The target is a phosphopantetheine binding protein from Actinomycetes.

Target sequence: MWDEQFEELLRRYLPFLSPEDPIEGDTRLRDFGLDSLGMVELLAQLEAAYDVRFVDDALTLETFETPDVLWKTLQSFK

Starting nanobody, numbered sequentially along the chain: QVQLVESGGALVQPGGSLRLSCAASGFTFSFSIMRWYRQAPGKEREWVAGILLGINEPSYEDSVKGRFTISRDDARNTVYLQMNSLKPEDTAVYYCAKITIDEDLNFKTYWGQGTQVTVSS

Modelled complex:
């Protein structure tokens, strides 16, 4: 399960998700308002918060499909 | 066609300063991540600094914090790297890179050709 920092960052880019609704591991992020601008901004925020750099093979739409995929990708960096 | 052209690399003495430029063409400059990398002879390319062009949030590798400053000029589609208090270990070819999402919702990374910075007495 992801930490509070990840969830706080993620919620900033999900404008269609109510603050009282839980984020599930299989929540389809684009269905809740994550657009191209949001993906670029979320990428940059995650890089800063976790001191990582997304490389070419991690830079795919699949990486941003769900919180589970994004979190697992983030954890795969050192 | 997207193009990134670095300039400003030079030979300088230790303690000196340089400003590198990365001029972008072939697209609108907004909503992108711009990064500076460097590669010394015989070493792997390493990340130096980055900035999100939409929000102007800079970030830096620990060894350059306080010495290097990344900034932007949206009107000229240019990103700068101000390098102060230069050290011999900063000697490298410096590359800029742009990460964006195209119309098909695919990530794209564009690289410049690099500019040589040499710090030597």

Every structure and every effect on binding described here comes from computation, not from experiment.

The first round puts leucine in place of Ser32 and tyrosine in place of Ile101 in the starting nanobody, our initial template. Ser32, in CDR1, only grazes the target's Val40, while Ile101, in CDR3, rests against the target's Ser36, Met39 and Val40. Together the edits are predicted to worsen binding, so neither is kept. The variant cannot be placed reliably on the target, which leaves crowding by the larger side chains as only a guess.

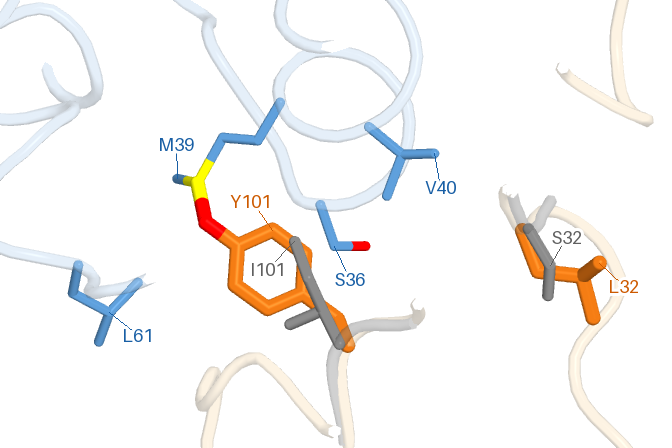
Tyrosine in place of Ile101 and leucine in place of Ser32, with old side chains in gray, new ones in orange, and the target's Ser36, Met39, Val40 and Leu61 in blue. In every panel, a dashed line is a polar contact in that particular model; only those that persist from model to model count as bonds in the text.

Round two tries tryptophan in place of Phe31 and glutamine in place of Phe107. Phe31 touches the target's Leu37, and Phe107 lies against its Leu59, Thr60 and Phe64. The predicted effect on binding is strongly unfavorable, and the template stands. No dependable structure emerges, but a polar glutamine is plausibly a poor substitute for a ring on such a greasy patch.

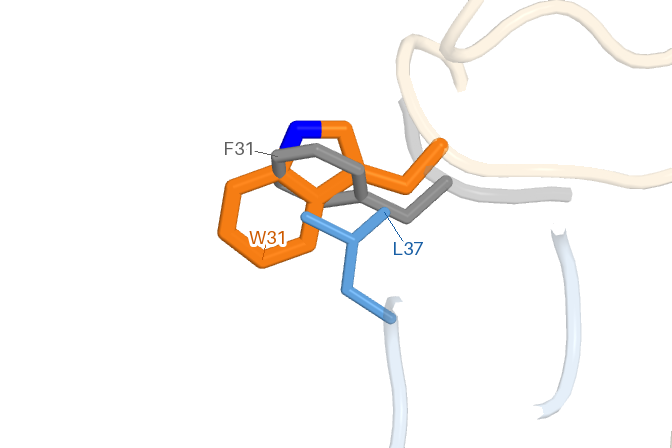
Tryptophan in place of Phe31 near the target's Leu37, with the variant laid onto the template's pose.

Next come aspartate in place of Glu57 and glutamate in place of Ile101. Glu57, in CDR2, hydrogen bonds to the target's Gln45, and Ile101 covers the target helix around Met39 and Val40. With these edits, the complex is expected to form less readily, and both are dropped. The geometry is uncertain. Aspartate may fall short of Gln45, or glutamate may bring a charge onto a largely nonpolar surface.

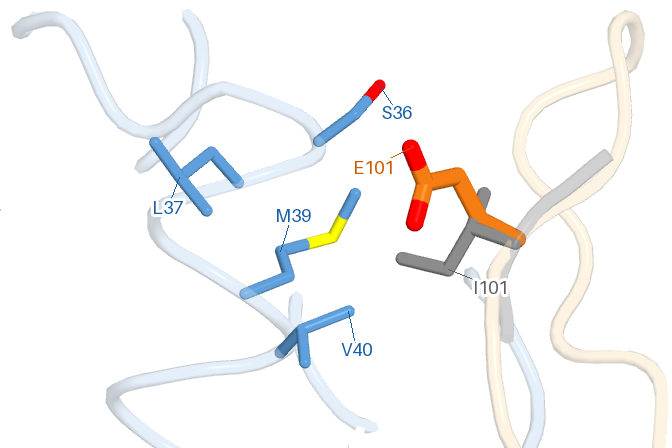
Glutamate in place of Ile101, with the target's Ser36, Leu37, Met39 and Val40.

Round four puts glycine in place of Ser32, at the edge of the target's Val40, and tryptophan in place of Phe107, on the target's Leu59, Thr60 and Phe64. For this pair, the model expects binding to rise, and the variant becomes the template.

Trp107 keeps the old ring's partners, reaches the target's Met39, Val40 and Leu43, and hydrogen bonds to the backbone of its Thr60. Gly32 still only brushes Val40. Elsewhere, the binder's Phe31 gains the target's Ser36 and Val40, and its Thr109 hydrogen bonds to the target's Asp56. In exchange, the binder's Arg35 loses a hydrogen bond to the backbone of the target's Phe54, and its Ile99 leaves Leu59. Tryptophan seems well suited to spanning the target's helix and loop, with a broad ring and an NH to donate, but the gain belongs to the two edits together.

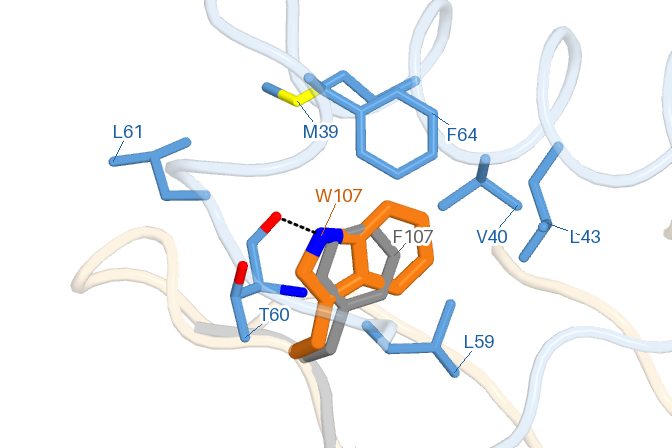
Tryptophan in place of Phe107, among target residues including Met39, Val40, Leu43, Leu59, Thr60 and Phe64.

Round five makes a single edit, isoleucine in place of Arg35, whose side chain forms a salt bridge with the target's Glu47. The computed effect is highly unfavorable for binding, so arginine stays. Although the variant has no trustworthy pose, the likely reason is simple: a short, uncharged side chain cannot pair with that glutamate.

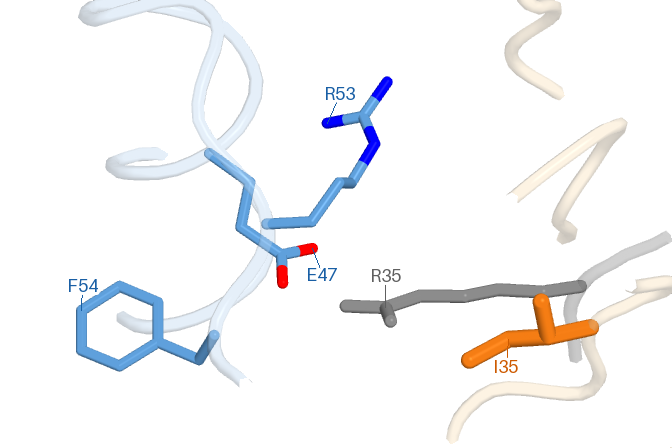
Isoleucine in place of Arg35, with the target's Glu47, Arg53 and Phe54.

The sixth round combines tyrosine in place of Gly32, beside the target's Val40, with lysine in place of Leu52, which leans on the target's Glu41 and Ala44. Carrying both, the binder is predicted to interact far more weakly than the template, which is retained. The new contacts are unresolved. Tyrosine may not fit, and lysine, despite the acid nearby, may cover Ala44 less well than leucine does.

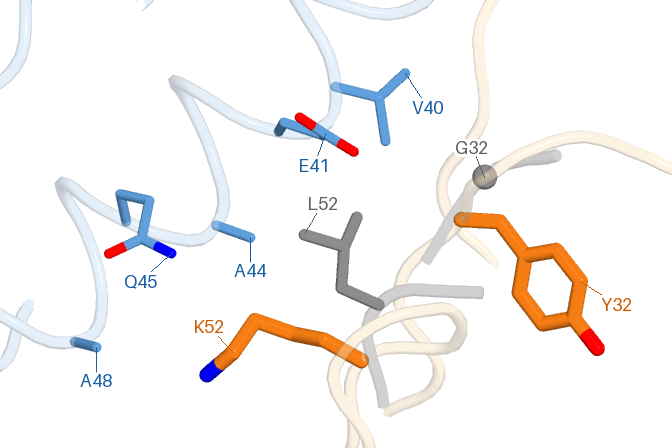
Lysine in place of Leu52 and tyrosine in place of Gly32, with the target's Val40, Glu41, Ala44, Gln45 and Ala48.

Now consider tyrosine in place of Glu57 and methionine in place of Trp107. Glu57 bonds to the target's Gln45, while Trp107 fills the space between the target's Met39 and Phe64. This pair worsens predicted binding greatly and is set aside. The model settles on no clear arrangement, but methionine offers neither tryptophan's flat face nor its NH, and the bond to Gln45 may be lost too.

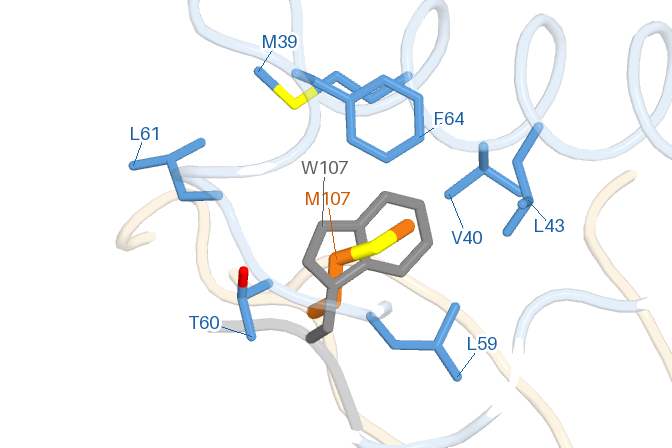
Methionine in place of Trp107, with target residues including Met39, Leu43, Leu59, Thr60 and Phe64.

Round eight tests alanine in place of Thr100, a CDR3 residue with no lasting contact with the target. Its computed effect on binding is unfavorable, so threonine remains. Alanine makes no steady contact either. The binder's Ile99 regains the target's Leu59, while its Arg35 comes close to the like charge of the target's Arg53. Direct contacts at position 100 do not explain the loss, though threonine may help hold the loop in shape.

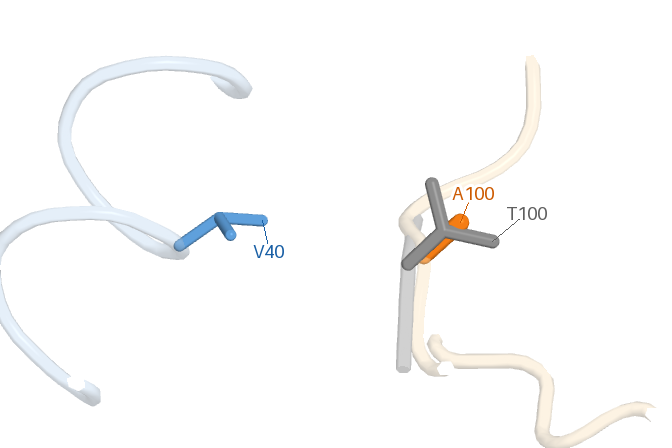
Alanine in place of Thr100, with the target's Val40.

Round nine brings arginine in place of Phe31 and isoleucine in place of Leu105. Phe31 lies across the target's Ser36, Leu37 and Val40, and Leu105 meets the target's Leu61. With these changes, the complex is predicted to form much less readily, and the template is unchanged. There is no reliable pose to inspect. Arginine could be a poor match for leucine and valine, and isoleucine's different branching could disturb the fit at Leu61.

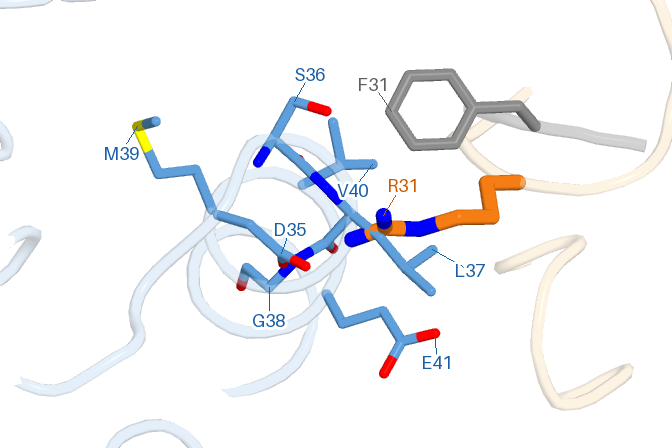
Arginine in place of Phe31, with the variant laid onto the template's pose beside target residues Asp35 through Glu41.

The tenth round pairs tyrosine in place of Phe31, on that same patch around the target's Leu37, with glycine in place of Arg35, the partner of the target's Glu47. Here the model expects binding to fall sharply, and neither edit is adopted. The structure is uncertain, but losing the salt bridge could be enough, as round five suggests. That leaves tyrosine's own effect unknown.

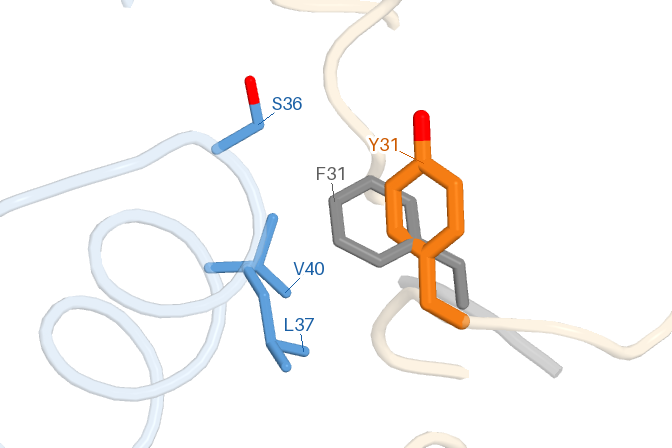
Tyrosine in place of Phe31, with the target's Ser36, Leu37 and Val40.

Round eleven puts tryptophan in place of Ile101 and phenylalanine in place of Trp107. Both old residues touch the target's Met39 and Val40, and Trp107 also bonds to the backbone of its Thr60. The prediction is strongly unfavorable for binding, so the template holds. No convincing pose is found. Phenylalanine cannot make that hydrogen bond, and a tryptophan at 101 apparently does not compensate, perhaps because it is too bulky there.

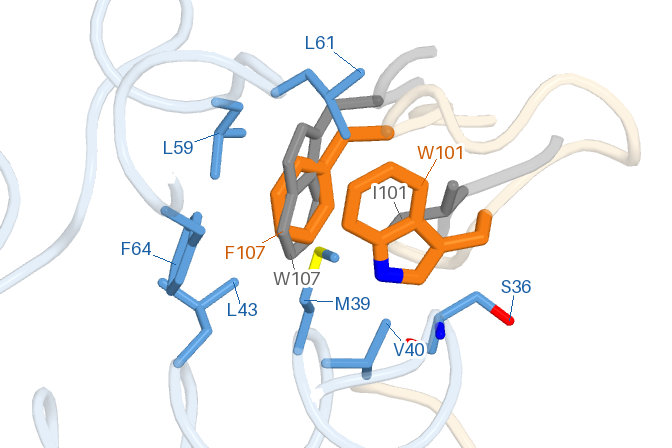
Phenylalanine in place of Trp107 and tryptophan in place of Ile101, with target residues including Ser36, Met39, Val40 and Phe64.

Round twelve tries just lysine in place of Gly32, which hardly reaches the target's Val40. Carrying lysine, the binder forms a far weaker modelled interaction than the template, and glycine is kept. The new contacts cannot be read with confidence, but this edit alone shows that a position with little contact can matter a great deal. There may be no room here for a long, charged side chain.

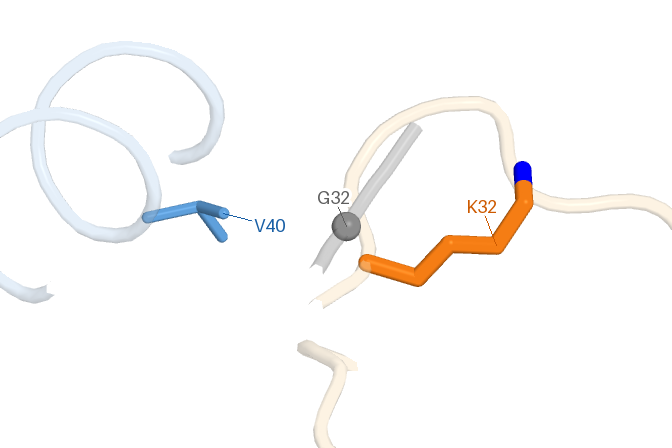
Lysine in place of Gly32, with the target's Val40.

Consider next serine in place of Gly54, a CDR2 residue that skims the target's Glu41. This edit improves predicted binding and joins the template. Ser54 hydrogen bonds to Glu41, and the binder's Ile99 again rests on the target's Leu59. The likely benefit is that a small hydroxyl gives the carboxylate a partner while adding little bulk.

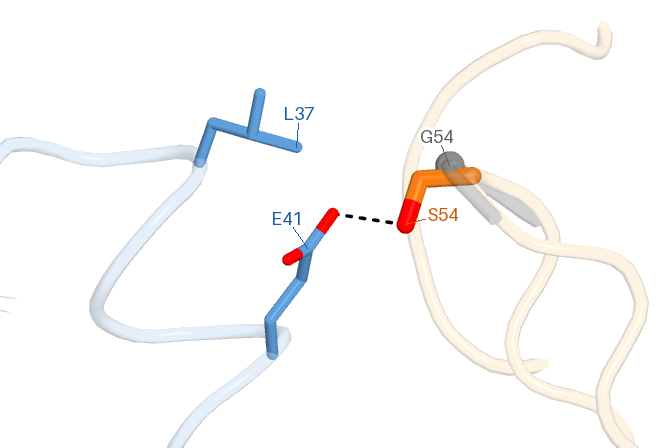
Serine in place of Gly54, with the target's Leu37 and Glu41.

Round fourteen puts tyrosine in place of Trp107, which contacts the target's Met39, Val40, Leu43, Leu59 and Phe64 and bonds to the backbone of its Thr60. The predicted effect on binding is very unfavorable, so tryptophan stays. Tyr107 keeps most of these neighbors but loses Val40, and its hydrogen bond goes to the backbone of Met39 instead. The binder's Thr109 also stops leaning on the target's Asp56. An aromatic ring with a donor is apparently not enough, and tryptophan's breadth and the placement of its NH probably both matter.

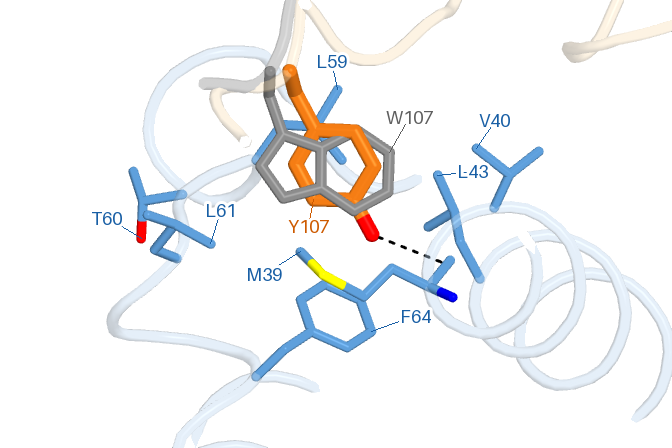
Tyrosine in place of Trp107, with target residues including Met39, Val40, Leu43, Thr60 and Phe64.

Round fifteen introduces arginine in place of Ile55 and glycine in place of Asp104. In the template, Ile55 only grazes the target's Glu41 and Gln45, and Asp104 has no stable target contact. With both edits, the complex is expected to form more readily, and both are carried forward. Arg55 lies along Glu41 and forms a salt bridge with it, while Gly104 still makes no steady contact. The charge pair is the visible explanation, but glycine could also help by relaxing CDR3 or by removing a negative charge opposite an acidic target.

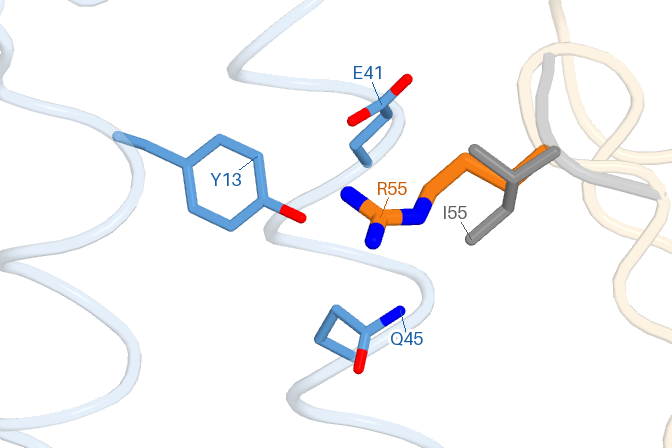
Arginine in place of Ile55, with the target's Tyr13, Glu41 and Gln45.

Round sixteen tries leucine in place of Gly32, next to the target's Val40, and glycine in place of Ser54, which touches and hydrogen bonds to the target's Glu41. The model expects binding to fall steeply, and the edits are discarded. Gly54 loses hold of Glu41, Leu32 still only brushes Val40, and the binder's Phe31 slips off that valine. The missing hydrogen bond probably contributes, and leucine may add to the cost by displacing its neighbor.

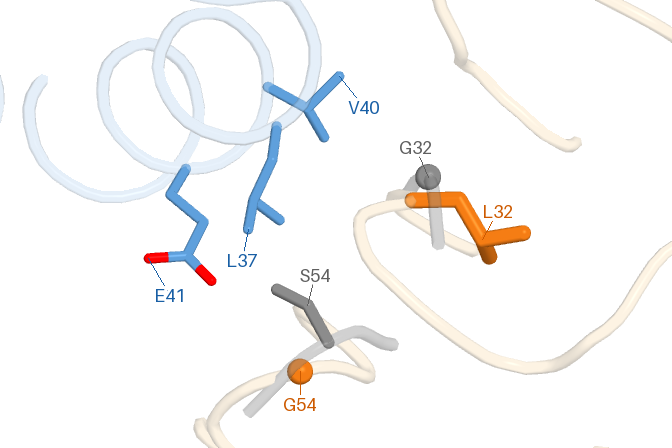
Glycine in place of Ser54 and leucine in place of Gly32, with the target's Leu37, Val40 and Glu41.

The best design overall is the template from round fifteen, which differs from the start in carrying Gly32, Ser54, Arg55, Gly104 and Trp107. It is predicted to bind far better than the starting nanobody, and its interface is modelled with confidence.

Final sequence: QVQLVESGGALVQPGGSLRLSCAASGFTFSFGIMRWYRQAPGKEREWVAGILLSRNEPSYEDSVKGRFTISRDDARNTVYLQMNSLKPEDTAVYYCAKITIDEGLNWKTYWGQGTQVTVSS

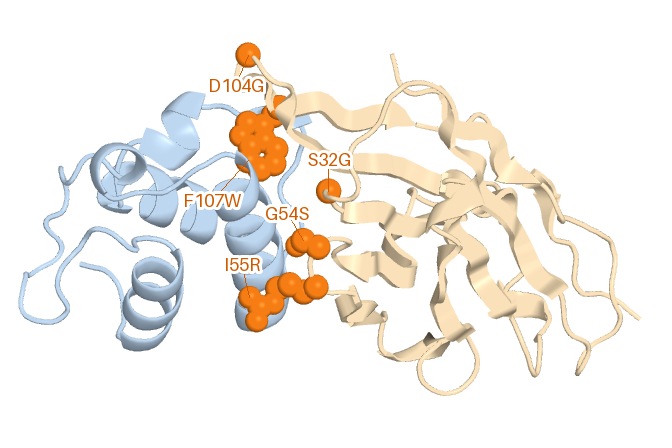
The whole final complex, with the target in pale blue, the binder in pale orange, and the side chains that differ from the start as orange spheres.

Against this target, the predictions favor a binder that covers the nonpolar surface running from the target's Leu37, Met39, Val40 and Leu43 to its Leu59, Leu61 and Phe64. Tryptophan at binder position 107 is the best option tried there, spanning the patch and bonding to the backbone of the target's Thr60. Around it, the binder's Phe31, Ile33, Leu52, Ile99, Ile101 and Leu105 supply hydrophobic contact, and its Trp47 rests on the target's Arg53, though none of these is tested alone.

The predictions also favor partners for the target's acidic and polar side chains: the binder's Arg35 for Glu47, its Ser54 and Arg55 for Glu41, its Glu57 for Gln45 and its Thr109 for Asp56. Single edits support Arg35 and Ser54, as well as Thr100 behind the interface, and binder position 32 does best when small. The changes to avoid are removing Arg35, replacing Trp107 even with another aromatic, and putting a large side chain at 32. On the weaker evidence of paired edits, charge at 31, 52 or 101 and large rings at 101 look unfavorable too.